# Designing a minibinder against a TonB C-terminal domain-containing protein

The target is a TonB C-terminal domain-containing protein from a Betaproteobacteria bacterium.

Target sequence: MAPAPKPAPPPQAVKPAPPAEPVNPLKSMARDAKEYRKDAARHLYNKYPDKVFAGKLPPMLKAVGVIDVVVGPNGQVLELIWARPPRHVPEVMRDIEAMIRQAGPFPAPVNLRRVTYTETWLWHKSGQFQLDTLTEGQN

Starting binder sequence: MKKKKDKEKEEEDREIDKRFFKFGVRSVENVVKSGNVKFSKEEKKYILGILRQLIIYSDPKEAKEIKKMQKALDEFAKKQ

Co-folded model of the target and the binder:
Amino acid sequence: MAPAPKPAPPPQAVKPAPPAEPVNPLKSMARDAKEYRKDAARHLYNKYPDKVFAGKLPPMLKAVGVIDVVVGPNGQVLELIWARPPRHVPEVMRDIEAMIRQAGPFPAPVNLRRVTYTETWLWHKSGQFQLDTLTEGQN
Amino acid sequence: MKKKKDKEKEEEDREIDKRFFKFGVRSVENVVKSGNVKFSKEEKKYILGILRQLIIYSDPKEAKEIKKMQKALDEFAKKQ
């Protein structure tokens, strides 16, 4: 017998939120920032599946950027801090920042309460990206 | 313990730096290897921008390789 079709995931952030912060119903059981980075990376891929570069990236990249993301107890994005900004393309910096904030709330870091994780963004000239955490590599 | 956490963070930062260097080098190196391909103004901007990031943020022990890449790019640019 074929398995039943999987129901669509419930819409996130559909309910009216308190004015201060939206609440993400998904939770991360990560016990350190390294584990949380994996949950956060999967969250971003789920939010932007059409913007993830399929397969191995070509050698030439438009940007490589390393950014720290501070995530609060309810998954809210509290702060973005560039560790290695791709300053030659400030529009990509703005796009990455916007994508991270618009993907909020992230899975709530229930074991950490508050977490800062680091991610490397690999940005292709097409506007598609991969995250180092989930990258399929470069040709 | 505080000392153990500091050492683990230093190791994680080192791995991030190694991978940053790897991605940057690959992007710049392939451009040089492309030979007679003429790059657009935007592509030159990306190449030089990533090279500048490598110069600023890489470990000093990579400085020799970065200088080789910069010299190769300067010579390639004269052919454009």

All structures and outcomes here are computed rather than measured, with each effect judged by comparing predicted interfaces.

## The binder's contact helices and their connecting loop

What does Asp17→Gln + Phe23→Tyr + Ser27→Asp + Gln53→Met do to the starting binder?

Result: The variant is far less likely to bind, by the model, and has no reliable placement on the target. Originally, Asp17 forms a salt bridge with target Arg84, Phe23 lies against target Val64 and Leu122, and Ser27 and Gln53 hydrogen-bond to the target's backbone. Disturbing these together may cost too much. The starting binder remains the working design.

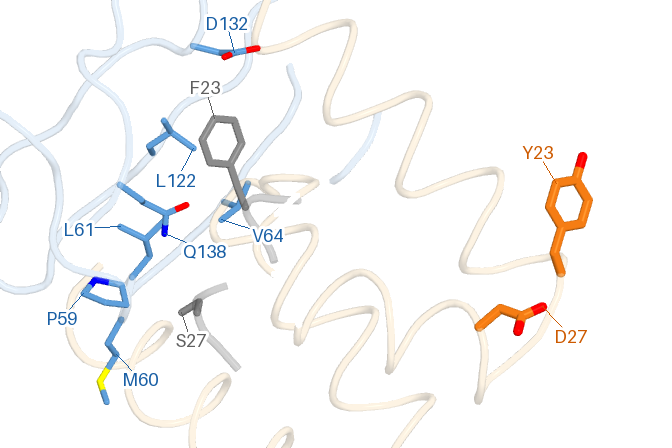
Phe23→Tyr and Ser27→Asp, overlaid on the earlier pose near target Leu61, Val64 and Leu122, with old side chains gray, new ones orange and target residues blue. Here and below, any dashes link polar atoms that lie close in one sampled model; the description keeps to bonds found in a majority of the models.

How does Arg26→Tyr + Phe39→His + Glu43→Ile + Tyr57→Trp fare?

Result: Predicted affinity decreases sharply, and the model cannot place the binder with confidence. Isoleucine cannot reproduce Glu43's salt bridge to target Lys125. The other mutations alter residues that rest on target Pro59, Met60 and Pro85, so the cause could lie at several sites.

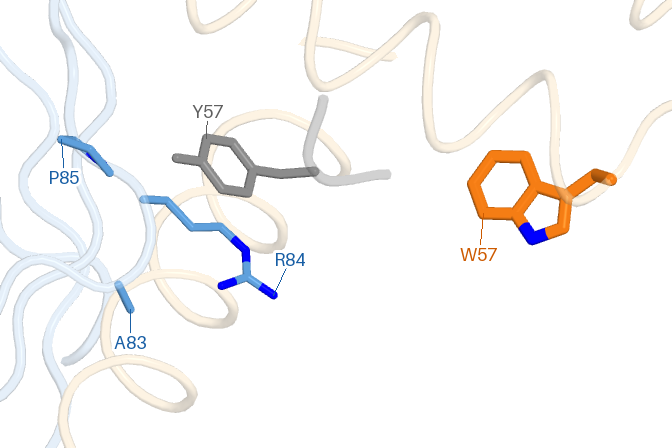
Tyr57→Trp, overlaid on the earlier pose beside target Ala83, Arg84 and Pro85.

What follows from Arg19→Lys + Phe39→Leu + Lys45→Pro?

Result: This variant comes out behind in the prediction. Lys19 keeps the salt bridge to target Asp132, and Leu39 still touches target Met60. Pro45, however, loses the lysine's hydrogen bond to the backbone of target His88. Proline also tends to disrupt helices, making this change in the second helix a plausible cause.

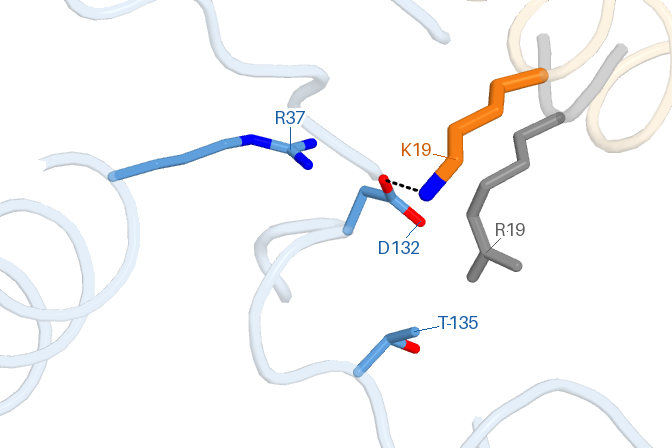
Arg19→Lys with target Arg37, Asp132 and Thr135.

What is the effect of Ile16→His + Arg26→Ser + Ser27→Ile + Ile47→Glu?

Result: The combination is expected to reduce affinity greatly, and its binding position is uncertain. In the working design, Ile16 sits against target Val66 and Thr118, and Ile47 against target Met60. Arg26 and Ser27 hydrogen-bond to the target's backbone. Serine lacks arginine's reach, and isoleucine has no hydroxyl, so those bonds are probably at risk.

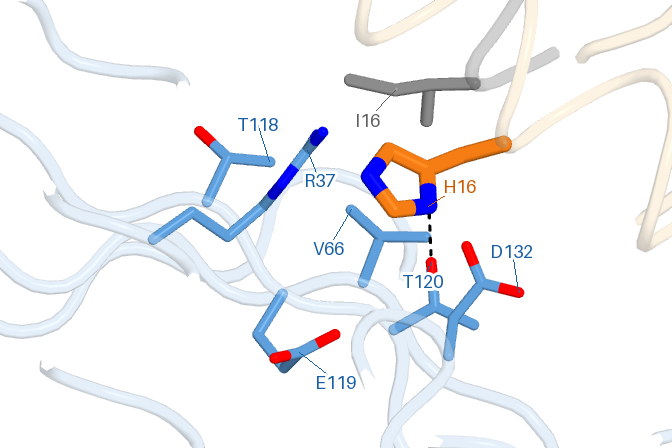
Ile16→His near target Val66, Thr118 and Thr120.

What does Phe39→His do alone?

Result: Predicted affinity increases, and this becomes the working design. Phe39, in the binder's connecting loop, leans on target Met60, whereas His39 only grazes it. The contacts do not explain the gain, though a more polar ring may suit this loop.

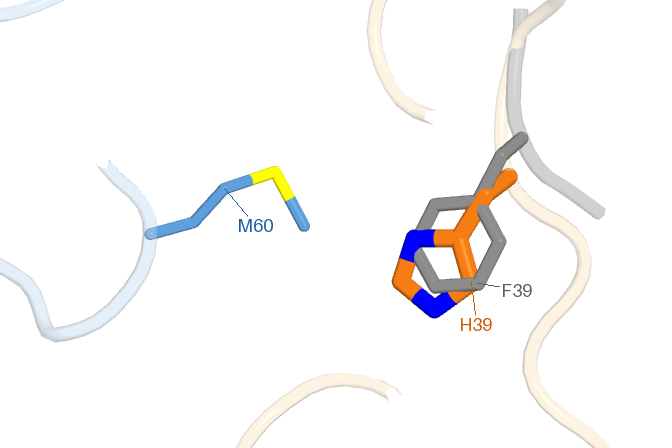
Phe39→His beside target Met60.

## The binder's face along the target's strands

How does the model respond to Ile16→Thr + Arg19→Met + Phe20→Pro + Glu43→Asn?

Result: Binding becomes much less likely, by the model. Thr16 has no lasting contact with the target, and Pro20 no longer reaches target Val64. Neutral Met19 and Asn43 give up the salt bridges to target Asp132 and Lys125, and binder Glu12 loses its own to target Arg37. The proline may also distort the first helix.

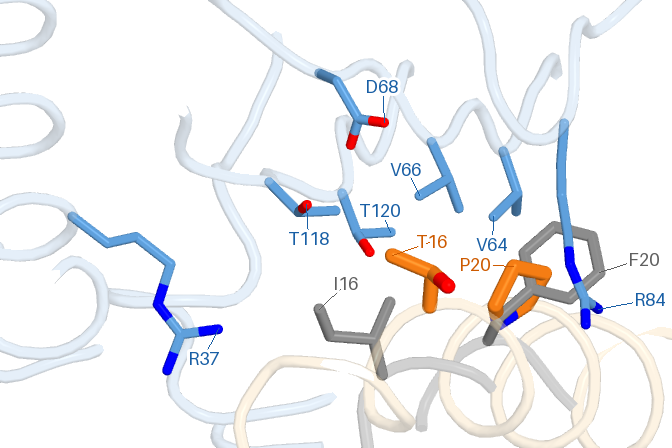
Phe20→Pro and Ile16→Thr near target Val64, Val66, Arg84 and Thr118.

What happens with Phe23→Tyr + Glu43→Leu + Ile50→Arg + Tyr57→Phe?

Result: The variant falls far behind in the prediction, without a dependable binding position. Leu43 removes the charge that pairs with target Lys125, while Arg50 introduces a charge where isoleucine meets target Leu61. Either could hurt, and neither can be separated from the two aromatic swaps.

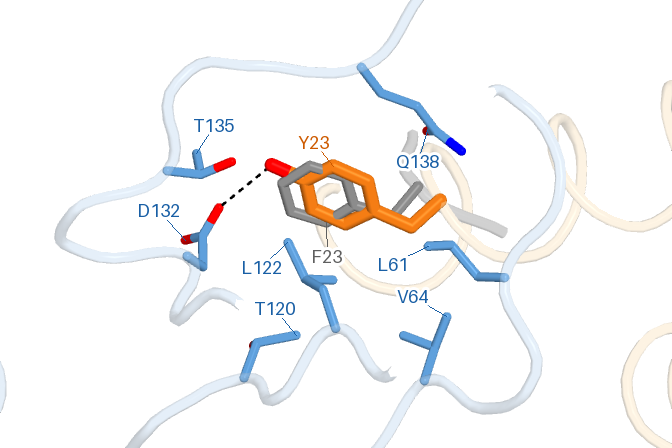
Phe23→Tyr among target Val64, Thr120, Leu122 and Asp132.

Where does Glu12→Asn + Asp17→Asn + Tyr57→Val lead?

Result: These mutations are predicted to be very harmful together. Glu12's salt bridge to target Arg37 disappears, and Asp17's to target Arg84 becomes a simple hydrogen bond. The smaller Val57 still touches target Arg84 but loses Pro85. The target's arginines seem to prefer acidic partners, although the lost ring could matter too.

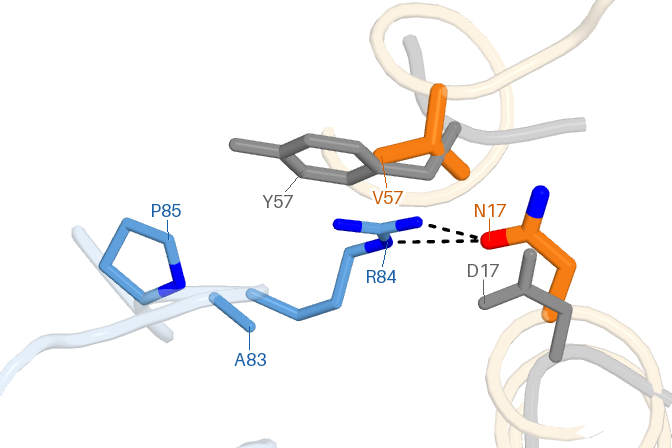
Tyr57→Val and Asp17→Asn with target Ala83, Arg84 and Pro85.

What comes of Phe23→Tyr + Val31→Ile + Ile47→Gln?

Result: The variant is more likely to bind, by the model, and all three mutations enter the working design. Tyr23 keeps the ring's contacts with target Val64, Leu122 and Asp132, reaches Thr120, and adds a hydrogen bond to Asp132. The longer Ile31 settles against target Met60, which valine only brushes, and binder His39 now rests there too. Gln47 hydrogen-bonds to the backbone of target Leu61, which isoleucine's side chain cannot do.

The credit cannot be divided. Still, Tyr23 also appears in two variants that fare badly, which suggests that their other mutations are responsible.

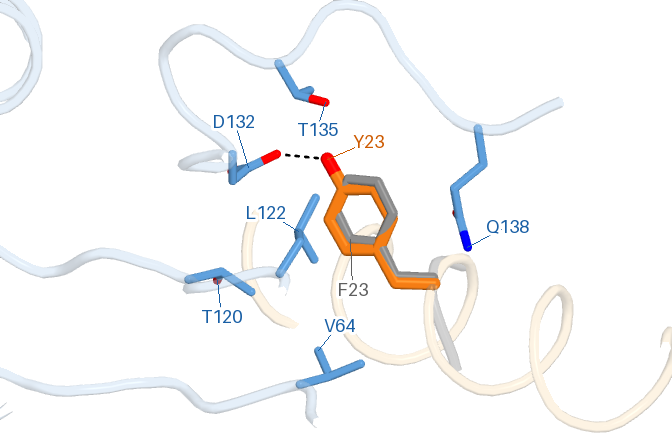
Phe23→Tyr with target Val64, Thr120, Leu122 and Asp132.

How does Glu12→Trp + Tyr23→Thr + Ile50→Glu compare?

Result: Predicted affinity decreases steeply, and no trustworthy arrangement of the complex emerges. Tryptophan cannot form Glu12's salt bridge to target Arg37. Threonine is probably too short to cover target Val64 and Leu122 as tyrosine does, and glutamate brings a charge to the nonpolar contact with target Leu61.

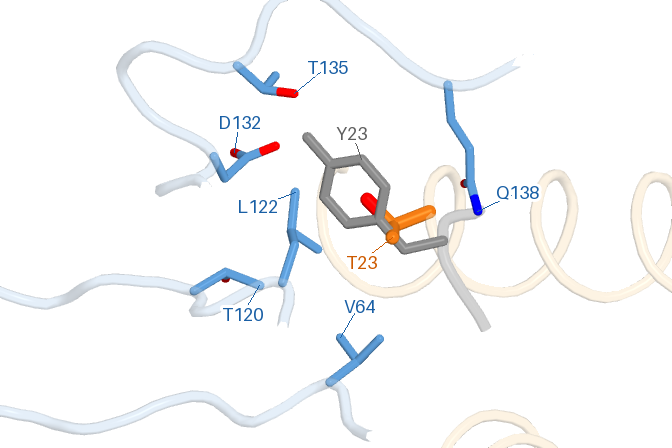
Tyr23→Thr near target Val64, Thr120, Leu122 and Asp132.

What does Arg19→His + Gln53→Met + Tyr57→Asp do?

Result: This set is expected to reduce affinity substantially. His19 makes a hydrogen bond to target Asp132 in place of a salt bridge. Met53 still touches target Pro86 but loses glutamine's hydrogen bonds to the backbone of target Val64, Arg84 and Pro85. Asp57 gives up the tyrosine's packing against target Pro85 and gains a salt bridge to target Arg87, which apparently cannot repay the losses.

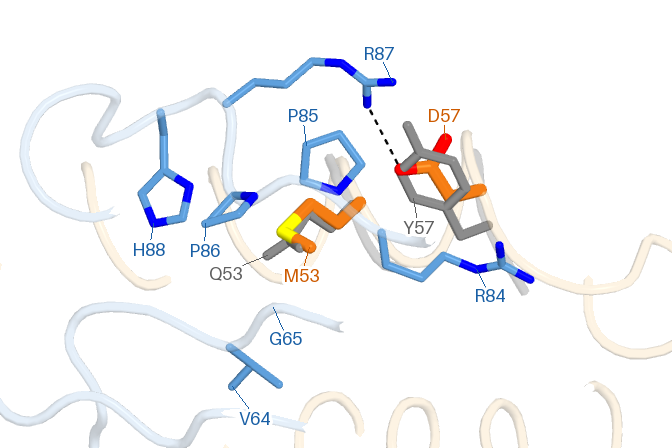
Gln53→Met and Tyr57→Asp near target Val64, Arg84, Pro85, Pro86 and Arg87.

And Ile16→Val + Asp17→Asn + Phe20→Ile?

Result: The variant comes out well behind in the prediction. Ile20 touches the same target residues as phenylalanine, namely Val64, Val66 and Arg84, while Val16 shifts from target Thr118 to Val66 and Arg84. Asn17 again reduces the Arg84 salt bridge to a hydrogen bond. That lost charge is a reasonable suspect, though smaller neighbours may also fit less snugly.

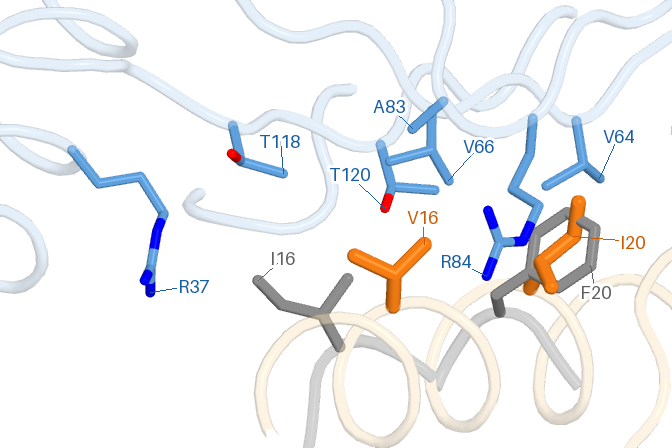
Phe20→Ile and Ile16→Val over target Val64, Val66, Arg84 and Thr118.

## Around the target's Pro59 to Leu61 loop

What does Ile50→Leu do alone?

Result: The mutation is predicted to be harmful. In the binder's second helix, Ile50 rests against target Leu61, whereas Leu50 meets Val64 instead. The two side chains are equal in size, so their different branching probably matters in this setting.

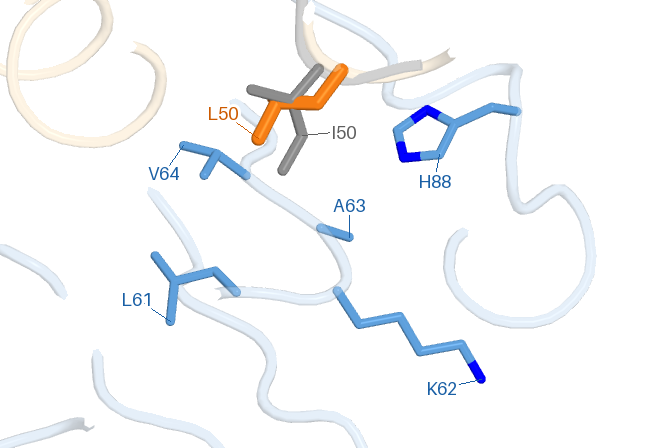
Ile50→Leu with target Leu61, Ala63 and Val64.

How does Lys4→Tyr + Lys7→Met + Asn30→Gly + Met69→Leu fare?

Result: The combination is expected to enhance affinity, and the working design takes on all four mutations. Binder positions 4, 7 and 69 have no consistent contact with the target before or after. Asn30 lies against target Pro59, while Gly30 only skims Pro59 and Met60, and binder Arg26 now packs against Pro59. Removing a side chain may give the loop room, or the other mutations may help the binder's fold. The contacts do not settle which.

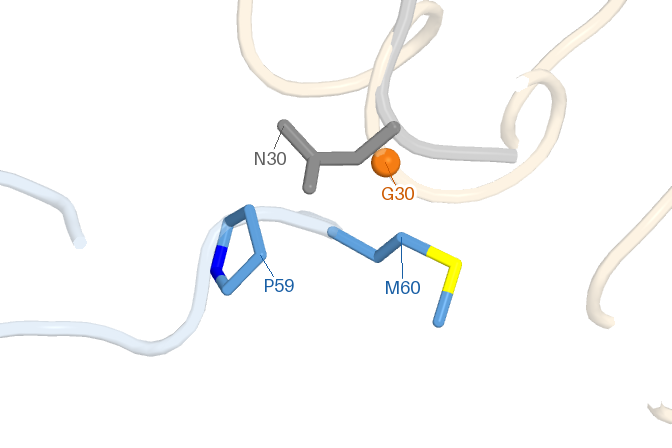
Asn30→Gly beside target Pro59 and Met60.

What follows from Ser27→Asn + Glu43→Asp + Lys45→His?

Result: By the model, this variant is much less likely to bind. Asn27 keeps the hydrogen bond to the backbone of target Leu61 but loses serine's packing against that residue. Asp43 holds its salt bridge to target Lys125 but leaves Met60. His45 gains packing and a hydrogen bond at target His88, which lysine hardly reaches. A poorer fit along the Met60 and Leu61 loop may outweigh that gain.

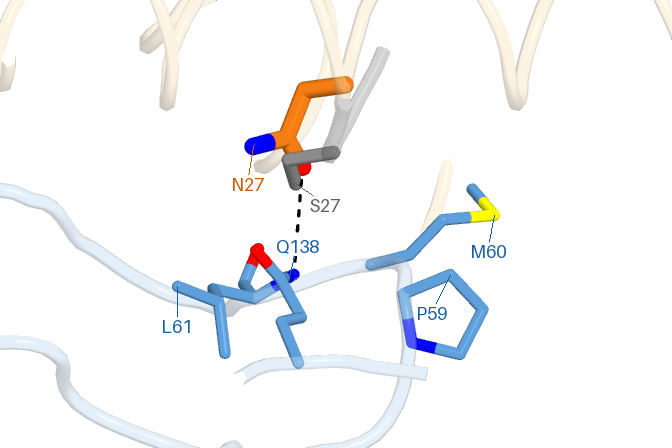
Ser27→Asn beside target Pro59, Met60, Leu61 and Gln138.

What does Ile50→Leu do in the current working design?

Result: This time it is predicted to be harmless, but with no gain, Ile50 stays. Leucine again leaves target Leu61, now touching Ala63 and His88 as well as Val64. The broader contact may compensate, suggesting that a mutation's effect depends on the rest of the binder.

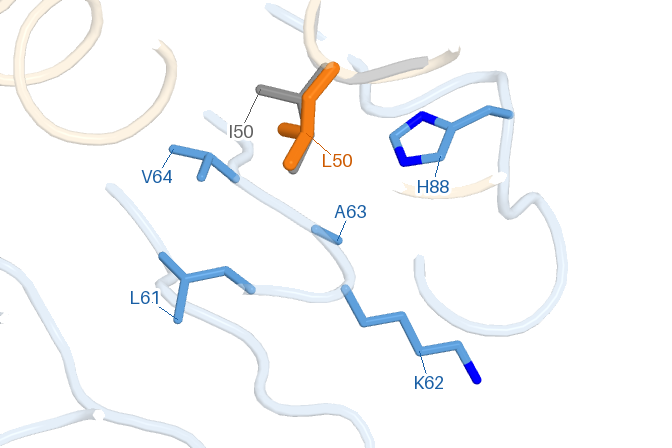
Ile50→Leu with target Leu61, Ala63, Val64 and His88.

## The salt bridges and their neighbours

What is the effect of Lys3→Asp + Arg19→Lys + Glu43→Asp?

Result: Predicted affinity is about unchanged, and the working design stands. Binder position 3 stays clear of the target. Lys19 and Asp43 preserve the salt bridges to target Asp132 and Lys125, and here Asp43 also touches target Met60. Aspartate is therefore tolerable at 43, which shifts suspicion in the earlier Asp43 variant toward Asn27 or His45.

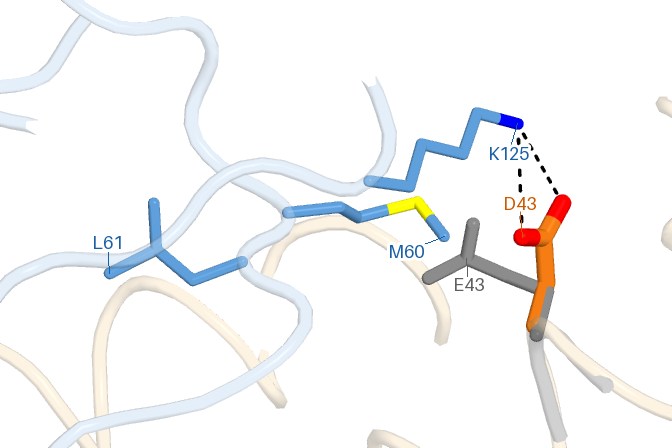
Glu43→Asp with target Met60, Leu61 and Lys125.

What does Arg19→Lys do alone?

Result: It comes out level in the prediction and is not adopted. Lysine keeps the salt bridge to target Asp132 and avoids arginine's close approach to the like charge of target Arg37, without evident benefit. Either positive residue seems to serve.

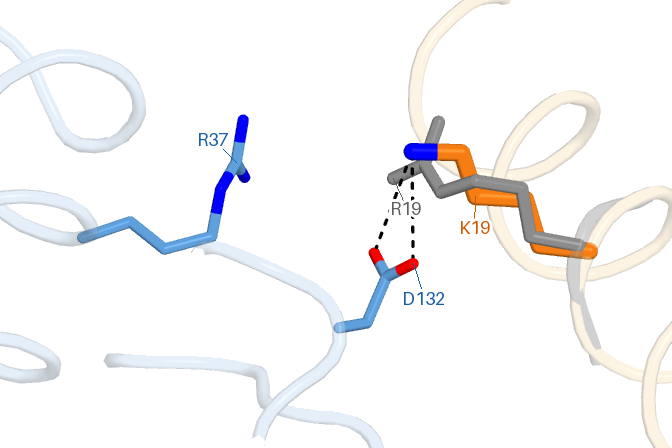
Arg19→Lys with target Arg37 and Asp132.

What about Phe20→Leu?

Result: The variant is about as likely to bind, by the model, and Phe20 is retained. Leu20 touches target Val64 and Arg84 but loses Val66, which binder Ile16 takes up as it leaves target Thr118. An aromatic ring appears dispensable when a neighbour can cover the gap.

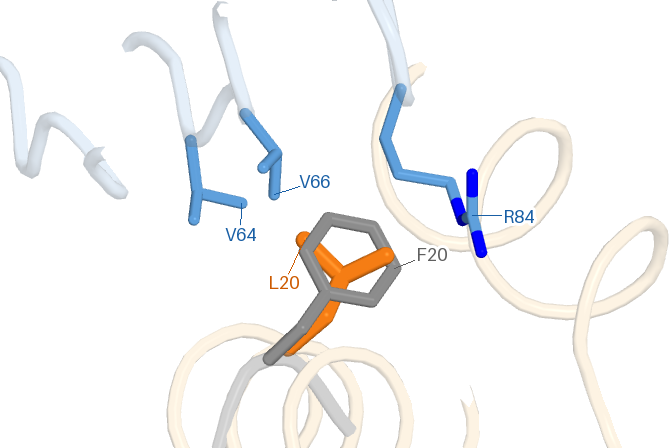
Phe20→Leu over target Val64, Val66 and Arg84.

## The whole interface

The best design carries Lys4→Tyr + Lys7→Met + Phe23→Tyr + Asn30→Gly + Val31→Ile + Phe39→His + Ile47→Gln + Met69→Leu. Its interface is confidently modelled, and it comes out far ahead of the starting binder in the prediction.

Final binder sequence: MKKYKDMEKEEEDREIDKRFFKYGVRSVEGIVKSGNVKHSKEEKKYQLGILRQLIIYSDPKEAKEIKKLQKALDEFAKKQ

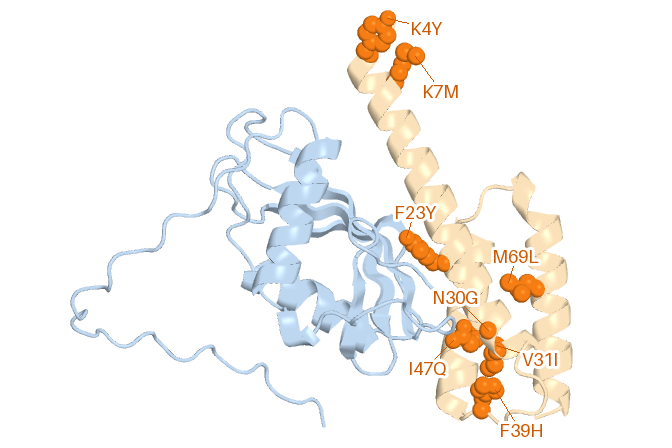
The final complex, with the target pale blue, the binder pale orange and side chains that differ from the start as orange spheres.

Since most mutations come in groups, the preferences of this target are largely inferred. Over its strands, the predictions favor nonpolar cover from binder Ile16 and from phenylalanine or leucine at 20, with Tyr23 both packing and hydrogen-bonding to target Asp132. They also favor matched charges: an acid at binder 17 for target Arg84, an acid at 43 for target Lys125, and arginine or lysine at 19 for target Asp132. Glutamate at 12, near target Lys34 and Arg37, also looks worth keeping.

At the target's loops, the favored binder combines packing with hydrogen bonds to the backbone. Ile31, His39 and Gln47 surround target Met60, while the small Ser27 and Gln47 bond to the backbone of target Leu61, and Ile50 rests against that leucine. Binder Gln53 bonds to the backbone of target Val64, Arg84 and Pro85, and Tyr57 covers the latter two.

The predictions argue against prolines in the contact helices, charges at binder 50, small residues at 23 or 57, and giving up the salt bridges or Gln53's hydrogen bonds, even in a variant that gains contacts elsewhere.